Design review of a nanobody against an NlpC/P60 domain-containing protein

The target is an NlpC/P60 domain-containing protein from Negativicutes.

Target sequence: MIDYEDLIGIPFINHGRDRNVGFDCYGLVMEVYRRFGIELPEFTADWDDEDKINRIVQREAGSSAWRRVTAPLPVPCLVALRMGTPPGIVNHTGVYLGNGKFIHTRAKIGVCISRIDSPAWRGVIEGFYEYVGGKK

Starting nanobody, numbered sequentially along the chain: QVKLEESGGGLVQAGGSLRLSCAASGSTSGIDEMGWFRQAPGKEREFVADILSDFGYKYYADSVKGRFTIYRDNYKNTVYLQMNSLKPEDTAVYYCNAFDTRTGEDYWGQGTQVTVSS

Backbone model:
Amino acid sequence: MIDYEDLIGIPFINHGRDRNVGFDCYGLVMEVYRRFGIELPEFTADWDDEDKINRIVQREAGSSAWRRVTAPLPVPCLVALRMGTPPGIVNHTGVYLGNGKFIHTRAKIGVCISRIDSPAWRGVIEGFYEYVGGKK
Amino acid sequence: QVKLEESGGGLVQAGGSLRLSCAASGSTSGIDEMGWFRQAPGKEREFVADILSDFGYKYYADSVKGRFTIYRDNYKNTVYLQMNSLKPEDTAVYYCNAFDTRTGEDYWGQGTQVTVSS
């Protein structure tokens, strides 16, 4: 279990990588993974560039660095979501923390917690991925 | 602390309608998700409907789709369940649930009885 309470409420900032300023969705993912002792590669995309975000996600999901996983979900694992996009177009990410909960950041709310078992969230989750790239 | 108060339950004949309300009070700024569950005598509690603040996402149990509508008045911190074409099998205690996206905690109301007579 990592400590994440200090992250809650940090604002959403496009390209954000600094907890004193704000995070975008991947910036938060990188920070949470760092707390688990895992350094993720940097990727940059505008928050509203859904095609670029989806291309990055599809490329990484097809690489040897990430493995698609199903229940029981490992901690940590990446949560891929489609927030207002058609099925198959991922534009949002978060990190599974265990006990049915994931952490992510949203434009109005900032960093927050959601439930994977909520029927509404389940409807927009596209998949879960474990990072394995740093173990080779 | 968040307090949830349900209202609108009662006795109604099959085919009738009721509207349930659940008002949230207290420290509600983190409440992002609200929904309804129900429990009939001798059965486990089951999901009925759920609504998120983001994008207006709404989800319904298959047994109530097309008959029930969930909606939220963010100004009043209140969620509603409009129940139409009620059936005897809808008879249950209906519970409001809310989730605080800042603390990761959920809250439950005390329940309101809905009884549908044939």
């Amino acid at each position: 279990m990592i400590d994440y309470e200090d992250l809650i409420g940090i604002p959403f900032i496009n390209h954000g990588r600094d907890r004193n300023v704000g995070f975008d969705c991947y910036g938060l993912v990188m920070e949470v993974y760092r707390r688990f002792g895992i350094e993720l590669p940097e990727f940059t995309a505008d928050w509203d560039d859904e095609d670029k975000i989806n291309r990055i996600v599809q490329r990484e999901a097809g690489s040897s660095a990430w493995r698609r996983v199903t229940a029981p979900l490992p901690v940590p694992c990446l949560v891929a979501l489609r927030m207002g996009t058609p099925p198959g177009i991922v534009n949002h990410t978060g990190v599974y923390l265990g006990n049915g909960k994931f952490i992510h950041t949203r434009a109005k709310i900032g960093v927050c917690i959601s439930r994977i078992d909520s029927p509404a969230w389940r409807g927009v989750i596209e998949g879960f991925y474990e990072y394995v790239g740093g173990k080779k | 602390q968040v307090k949830l108060e349900e209202s609108g339950g009662g006795l109604v004949q099959a085919g009738g309608s009721l509207r349930l309300s659940c008002a949230a009070s207290g420290s509600t700024s983190g409440i992002d998700e609200m929904g309804w569950f129900r429990q009939a005598p001798g059965k486990e509690r089951e999901f009925v409907a759920d609504i998120l603040s983001d994008f207006g996402y709404k989800y319904y149990a298959d047994s109530v789709k097309g008959r029930f509508t969930i909606y939220r008045d963010n100004y009043k911190n209140t969620v509603y369940l409009q129940m139409n074409s009620l059936k005897p099998e809808d008879t249950a205690v209906y519970y409001c649930n809310a989730f605080d996206t800042r603390t990761g905690e959920d809250y439950w109301g005390q329940g309101t009885q809905v009884t549908v007579s044939s």

All structures and binding outcomes here are computed predictions, and none has been measured.

Round 1 makes two replacements in the binder's CDR1, D32F and M34N. Asp32 forms a salt bridge with target Arg106, while Met34 has no lasting contact with the target. Put simply, the pair is predicted to leave binding about as it was, so the starting design remains the current lead. Neither new residue engages the target, but binder Glu33 switches from target Arg115 to Arg106 and binder Ile31 meets target Ile109, which may offset the lost salt bridge.

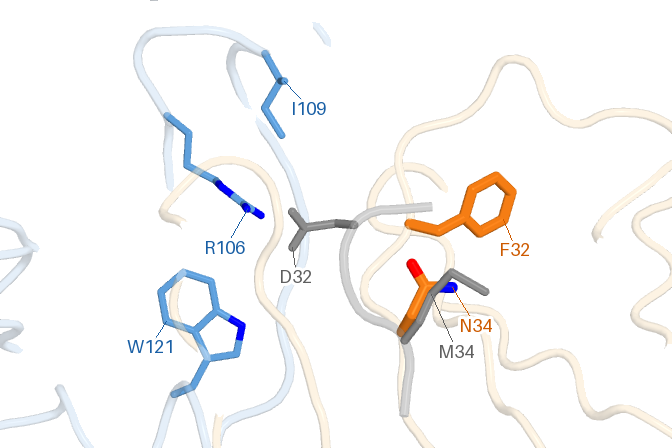
D32F and M34N, with old side chains in gray, new ones in orange, and target Arg106, Ile109 and Trp121 in blue. Throughout, dashed lines are the polar contacts of just the one model drawn; the text goes by what most predictions agree on, which may be fewer bonds.

Round 2 combines E33L and T101W. Glu33 pairs with target Arg115 and hydrogen-bonds to Ser118. Thr101, in CDR3, touches target Arg106 and Cys112 and bonds backbone to backbone with Ile113. Judged against the current lead, this variant's predicted hold is far looser. It cannot be placed reliably on the target. Losing the charge or crowding the backbone pairing with an indole could each be responsible.

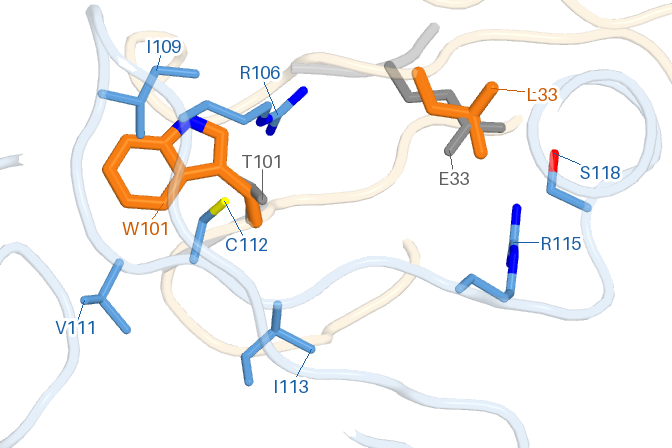
E33L and T101W with target Arg106, Cys112, Ile113, Arg115 and Ser118.

Round 3 tries E105D, shortening a CDR3 glutamate that does not engage the target. The variant is predicted to bind much like the current lead. Asp105 also stays out of the interface and keeps the charge, so the target probably sees little difference.

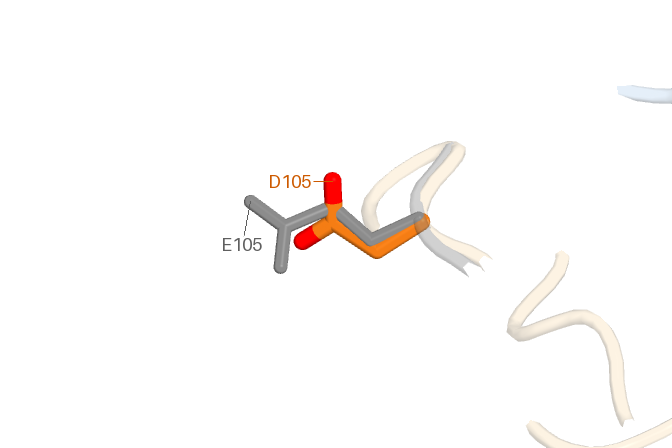
E105D, with no target residue near enough to draw.

Round 4 tests N97Y at the base of CDR3, where Asn97 hydrogen-bonds to target Arg115. Relative to the current lead, computed binding is essentially unchanged, and the replacement is not kept. Tyr97 bonds to the same arginine, so the larger side chain seems to do the same job. Binder Asp50 loses its bond to target Ser118.

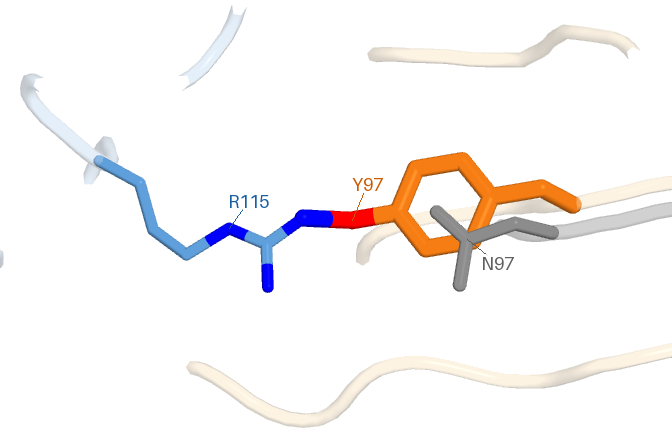
N97Y beside target Arg115.

Round 5 pairs K58T in CDR2 with G104Y in CDR3. Lys58 has no regular partner on the target, and Gly104 bonds through its backbone to target Lys101. Put simply, the pair is predicted to make the binder stick more tightly, and this variant becomes the current lead. Tyr104 lies against target Lys101, Ile113 and Arg115, while Thr58 stays off the target. Elsewhere, binder Glu33, Asp50 and Thr101 gain contacts with target Trp121, Ala120 and Ser114 respectively, and binder Asn97 and Phe99 give some up. An aromatic ring suits a patch built from an isoleucine and two long basic side chains, but this round cannot divide the credit between the replacements.

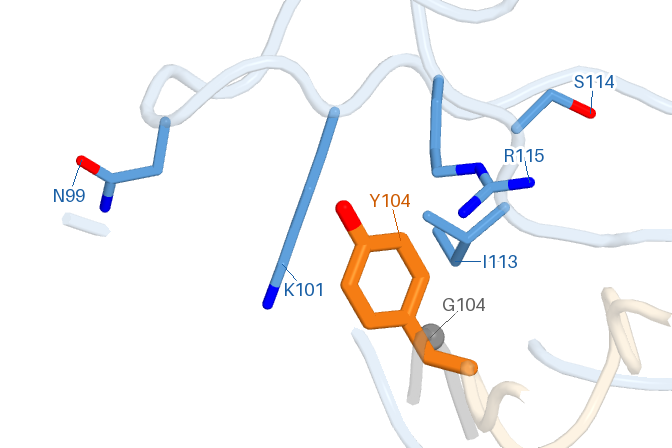
G104Y with target Asn99, Lys101, Ile113, Ser114 and Arg115.

Round 6 makes D50Y and L52T in CDR2. Asp50 hydrogen-bonds to target Ser118 and the Ala120 backbone, and Leu52 rests on target Ala120 and Trp121. Judged against the current lead, the modelled grip is far looser. No dependable binding arrangement emerges. Tyrosine may be too large for the aspartate's polar niche, and threonine may cover the nonpolar surface poorly.

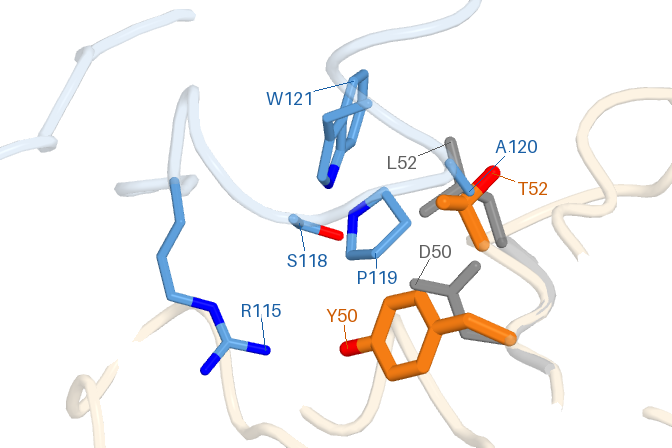
D50Y and L52T laid onto the earlier design's pose, with target Ser118, Pro119, Ala120 and Trp121.

Round 7 tries Y104W, enlarging the ring that lies on target Lys101, Ile113 and Arg115. The variant is predicted to be a weaker binder than the current lead. Trp104 keeps those partners and adds target Ser114, but binder Glu33 parts from target Trp121 and binder Thr101 loses its bond to Ser114. The indole seems to fit at the expense of other contacts.

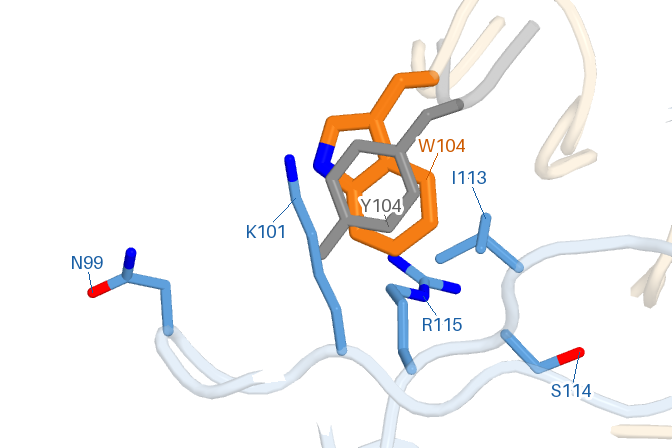
Y104W with target Lys101, Ile113, Ser114 and Arg115.

Round 8 combines R102Q and Y104F in CDR3. Arg102 leans on target Ile8 and Ile109, and Tyr104 covers target Lys101, Ile113 and Arg115. Relative to the current lead, predicted binding deteriorates sharply. The complex is too uncertain for contacts to be read. The arginine's reach and charge, the tyrosine's hydroxyl, or both may matter.

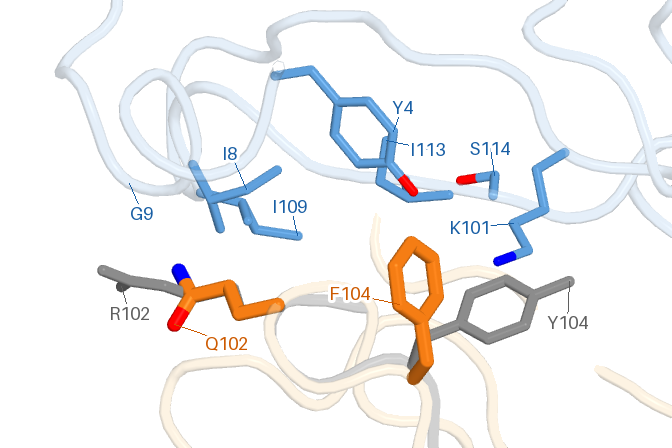
R102Q and Y104F with target Ile8, Lys101, Ile109 and Ile113.

Round 9 tests T58V, exchanging a hydroxyl for a methyl on a CDR2 residue that stays off the target. Put simply, T58V is expected to make the binder stick less tightly. Val58 does not engage the target either, and binder Thr101 loses its bond to target Ser114. Since valine and threonine are similar in shape, the hydroxyl may serve a purpose within the nanobody.

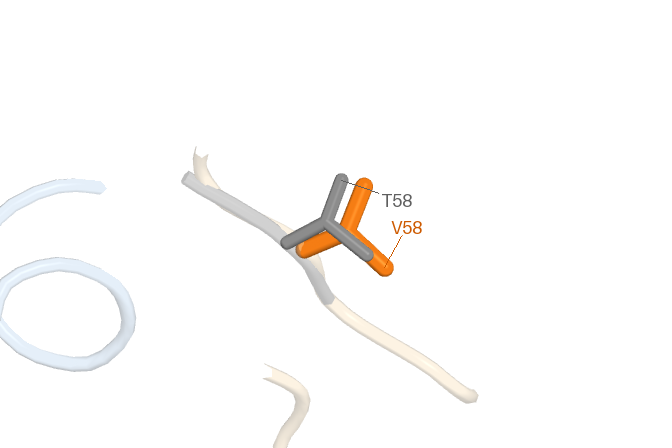
T58V, with no target residue in drawing range.

Round 10 puts a negative charge at the same noncontacting position with T58E. Judged against the current lead, the computed hold is looser. Glu58 finds no target partner, and binder Phe55 slips off target Gly84, possibly through a small shift in CDR2.

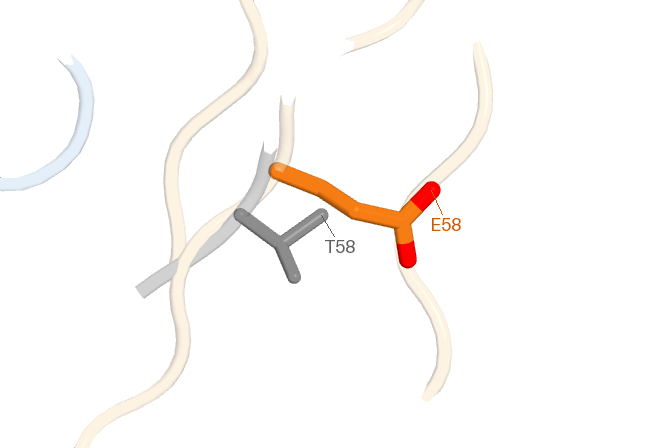
T58E, with no target residue close enough to show.

Round 11 tries T58I, a larger nonpolar side chain at that site. The variant is predicted to be a far weaker binder than the current lead. Ile58 stays clear of the target, and the contacts do not explain the drop.

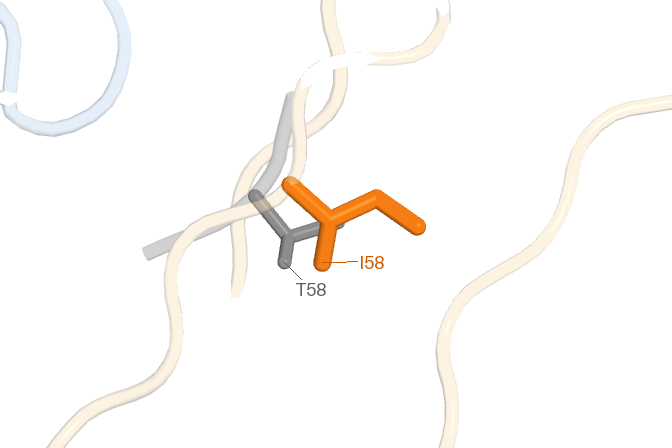
T58I, with no target residue nearby to draw.

Round 12 makes F55N in CDR2 and T101N in CDR3. Phe55 sits on target Met83 and Gly84. Thr101 touches target Ile109 and Cys112 and bonds to Ser114 and the Ile113 backbone. Relative to the current lead, modelled binding deteriorates greatly. The binder finds no well-defined position. Asparagine may lack the nonpolar surface needed at 55 or the branched shape and hydroxyl used at 101.

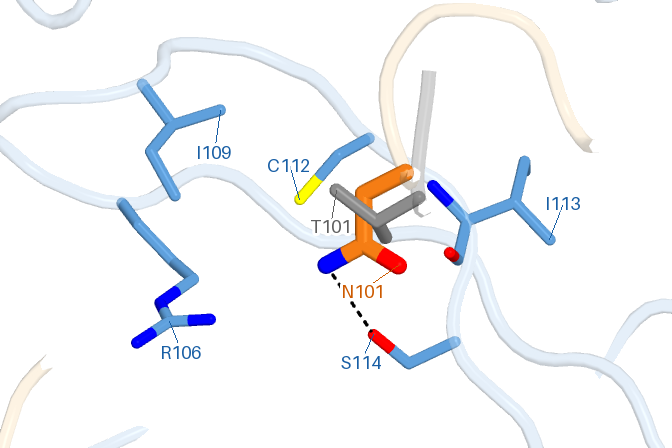
T101N with target Ile109, Cys112, Ile113 and Ser114.

Round 13 tests E33S alone. In the current lead, Glu33 forms a salt bridge with target Arg115 and hydrogen-bonds to Ser118 and Trp121. Put simply, E33S is predicted to make the binder stick far less tightly. Ser33 keeps none of these contacts. Binder Asp32 picks up target Ser114 and Trp121, but binder Asp50 loses its bond to target Ala120 and binder Thr101 its backbone pairing with target Ile113. The long acidic side chain appears to hold the wider interface in register.

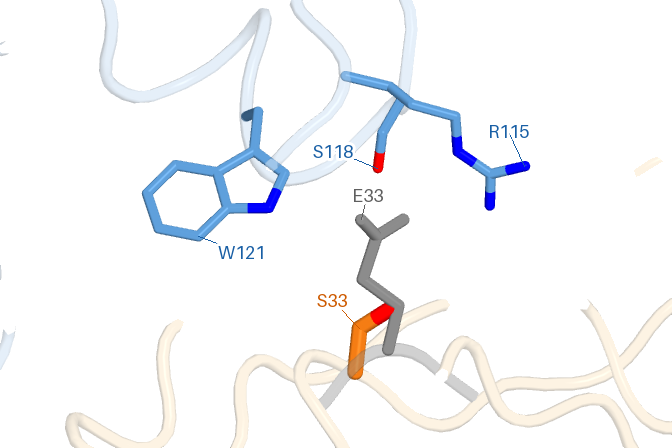
E33S with target Arg115, Ser118 and Trp121.

Round 14 combines L52F and Y57D in CDR2. Leu52 touches target Ala120 and Trp121, while Tyr57 lies on target Met83, Gly84 and Val124 and bonds to the Gly84 backbone. Judged against the current lead, the predicted hold is much looser. How the variant would sit is unresolved. A charge on this nonpolar patch is probably costly, and phenylalanine may crowd the target's short helix.

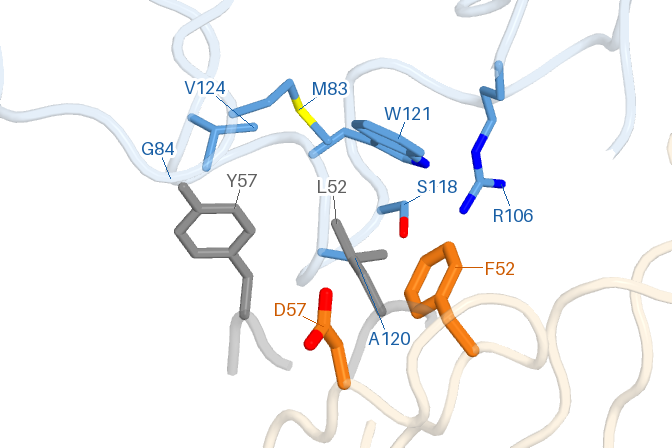
L52F and Y57D with target Met83, Gly84, Ala120, Trp121 and Val124.

Round 15 pairs E33D with F55W. Glu33 reaches target Arg115, Ser118 and Trp121, and Phe55 covers target Met83 and Gly84. The variant is computed to be a much weaker binder than the current lead. It gives no trustworthy complex. Both replacements preserve chemical class, which suggests a problem of size: aspartate may fall short, or tryptophan may not fit.

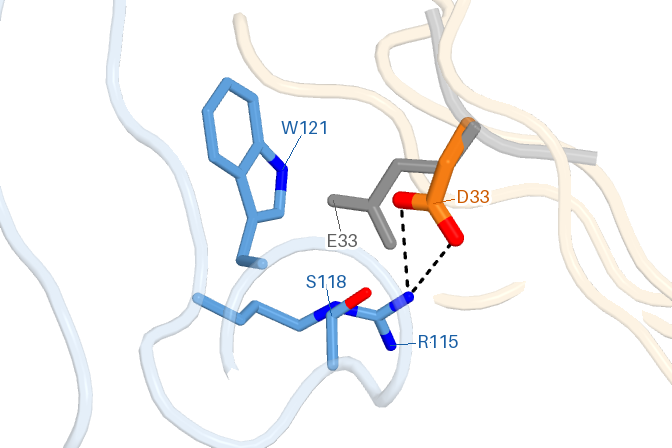
E33D with target Arg115, Ser118 and Trp121.

Round 16 tries Y57I, replacing the tyrosine that rests on target Met83 and Val124 and bonds to Gly84. Relative to the current lead, predicted binding improves, and Y57I is carried forward. Ile57 keeps target Met83 and Val124 and lets go of Gly84. A compact hydrophobic fit here is apparently worth more than the ring and its hydrogen bond.

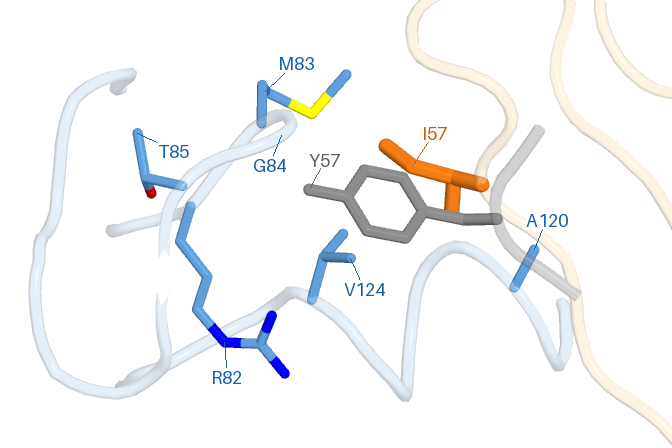
Y57I with target Met83, Gly84, Ala120 and Val124.

Round 17 tests I57T, where Ile57 contacts target Met83 and Val124. Put simply, I57T is predicted to make the binder stick less tightly than the current lead. Thr57 only grazes target Ala120 and Val124, and binder Asp32 and Thr101 lose contact with target Ile109 and Ser114 respectively. Threonine is branched like isoleucine but is probably too small and polar for the patch.

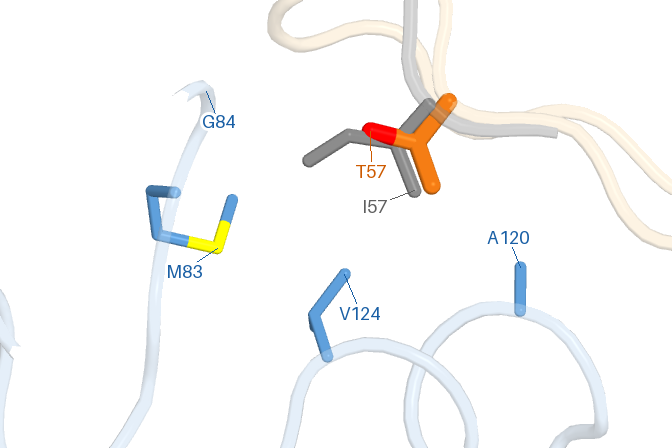
I57T with target Met83, Gly84, Ala120 and Val124.

Round 18 makes D32F and E33D. Asp32 pairs with target Arg106 and touches Ile109, and Glu33 holds target Arg115, Ser118 and Trp121. Judged against the current lead, the modelled hold is far looser. No clear binding mode is found. D32F was tolerated in round 1, which casts suspicion on E33D, though the background differed and E33D is never tested alone.

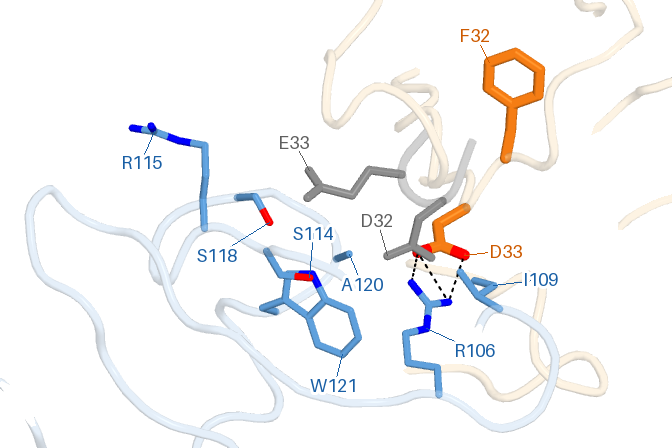
D32F and E33D with target Arg106, Ile109, Arg115, Ser118 and Trp121.

The best design overall is the one from round 16, carrying Y57I, K58T and G104Y. It is predicted to bind far better than the starting nanobody, and its interface is modelled with confidence.

Final sequence: QVKLEESGGGLVQAGGSLRLSCAASGSTSGIDEMGWFRQAPGKEREFVADILSDFGITYYADSVKGRFTIYRDNYKNTVYLQMNSLKPEDTAVYYCNAFDTRTYEDYWGQGTQVTVSS

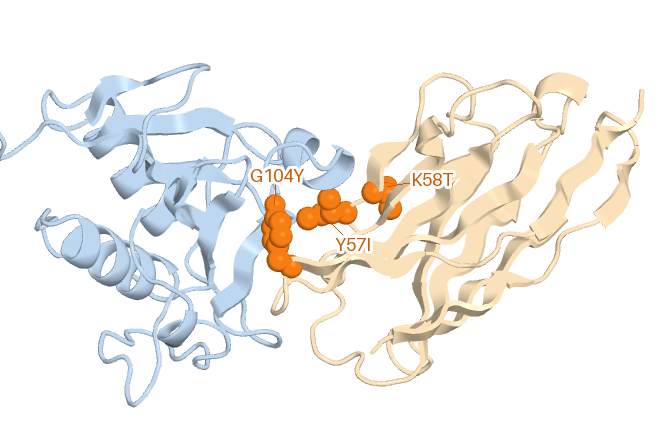
The whole final complex, with the target in pale blue, the binder in pale orange and side chains that differ from the start as orange spheres.

The predictions favor a binder that meets the target's arginines with acidic side chains. Glutamate at binder position 33 has the clearest support, reaching target Arg115, Ser118 and Trp121, and every variant that replaces it fares far worse. In the final model, binder Asp32 and Asp54 also pair with target Arg106, and binder Asp106 with target Arg115.

In CDR2, the predictions favor a medium-sized hydrophobic side chain at 57, with isoleucine ahead of tyrosine and threonine against target Met83 and Val124. They also favor threonine at 58 over valine, glutamate and isoleucine, although it does not touch the target. Binder Phe47, Leu52 and Tyr59 cover the target helix at Pro119 to Trp121, binder Asp50 bonds to its start, and binder Phe55 covers target Met83. In CDR3, the favored arrangement has a small Thr101 pairing with the target strand at Ile113, Arg102 reaching target Ile8 and Ile109, and Tyr104 lying across target Lys101, Ile113 and Arg115.

The predictions argue against shortening or neutralizing binder Glu33, placing a small polar or charged residue at 57, and enlarging 104 to tryptophan. Binder positions 50, 52, 55, 101 and 102 also look best left as they are, although the evidence for each comes only from paired replacements.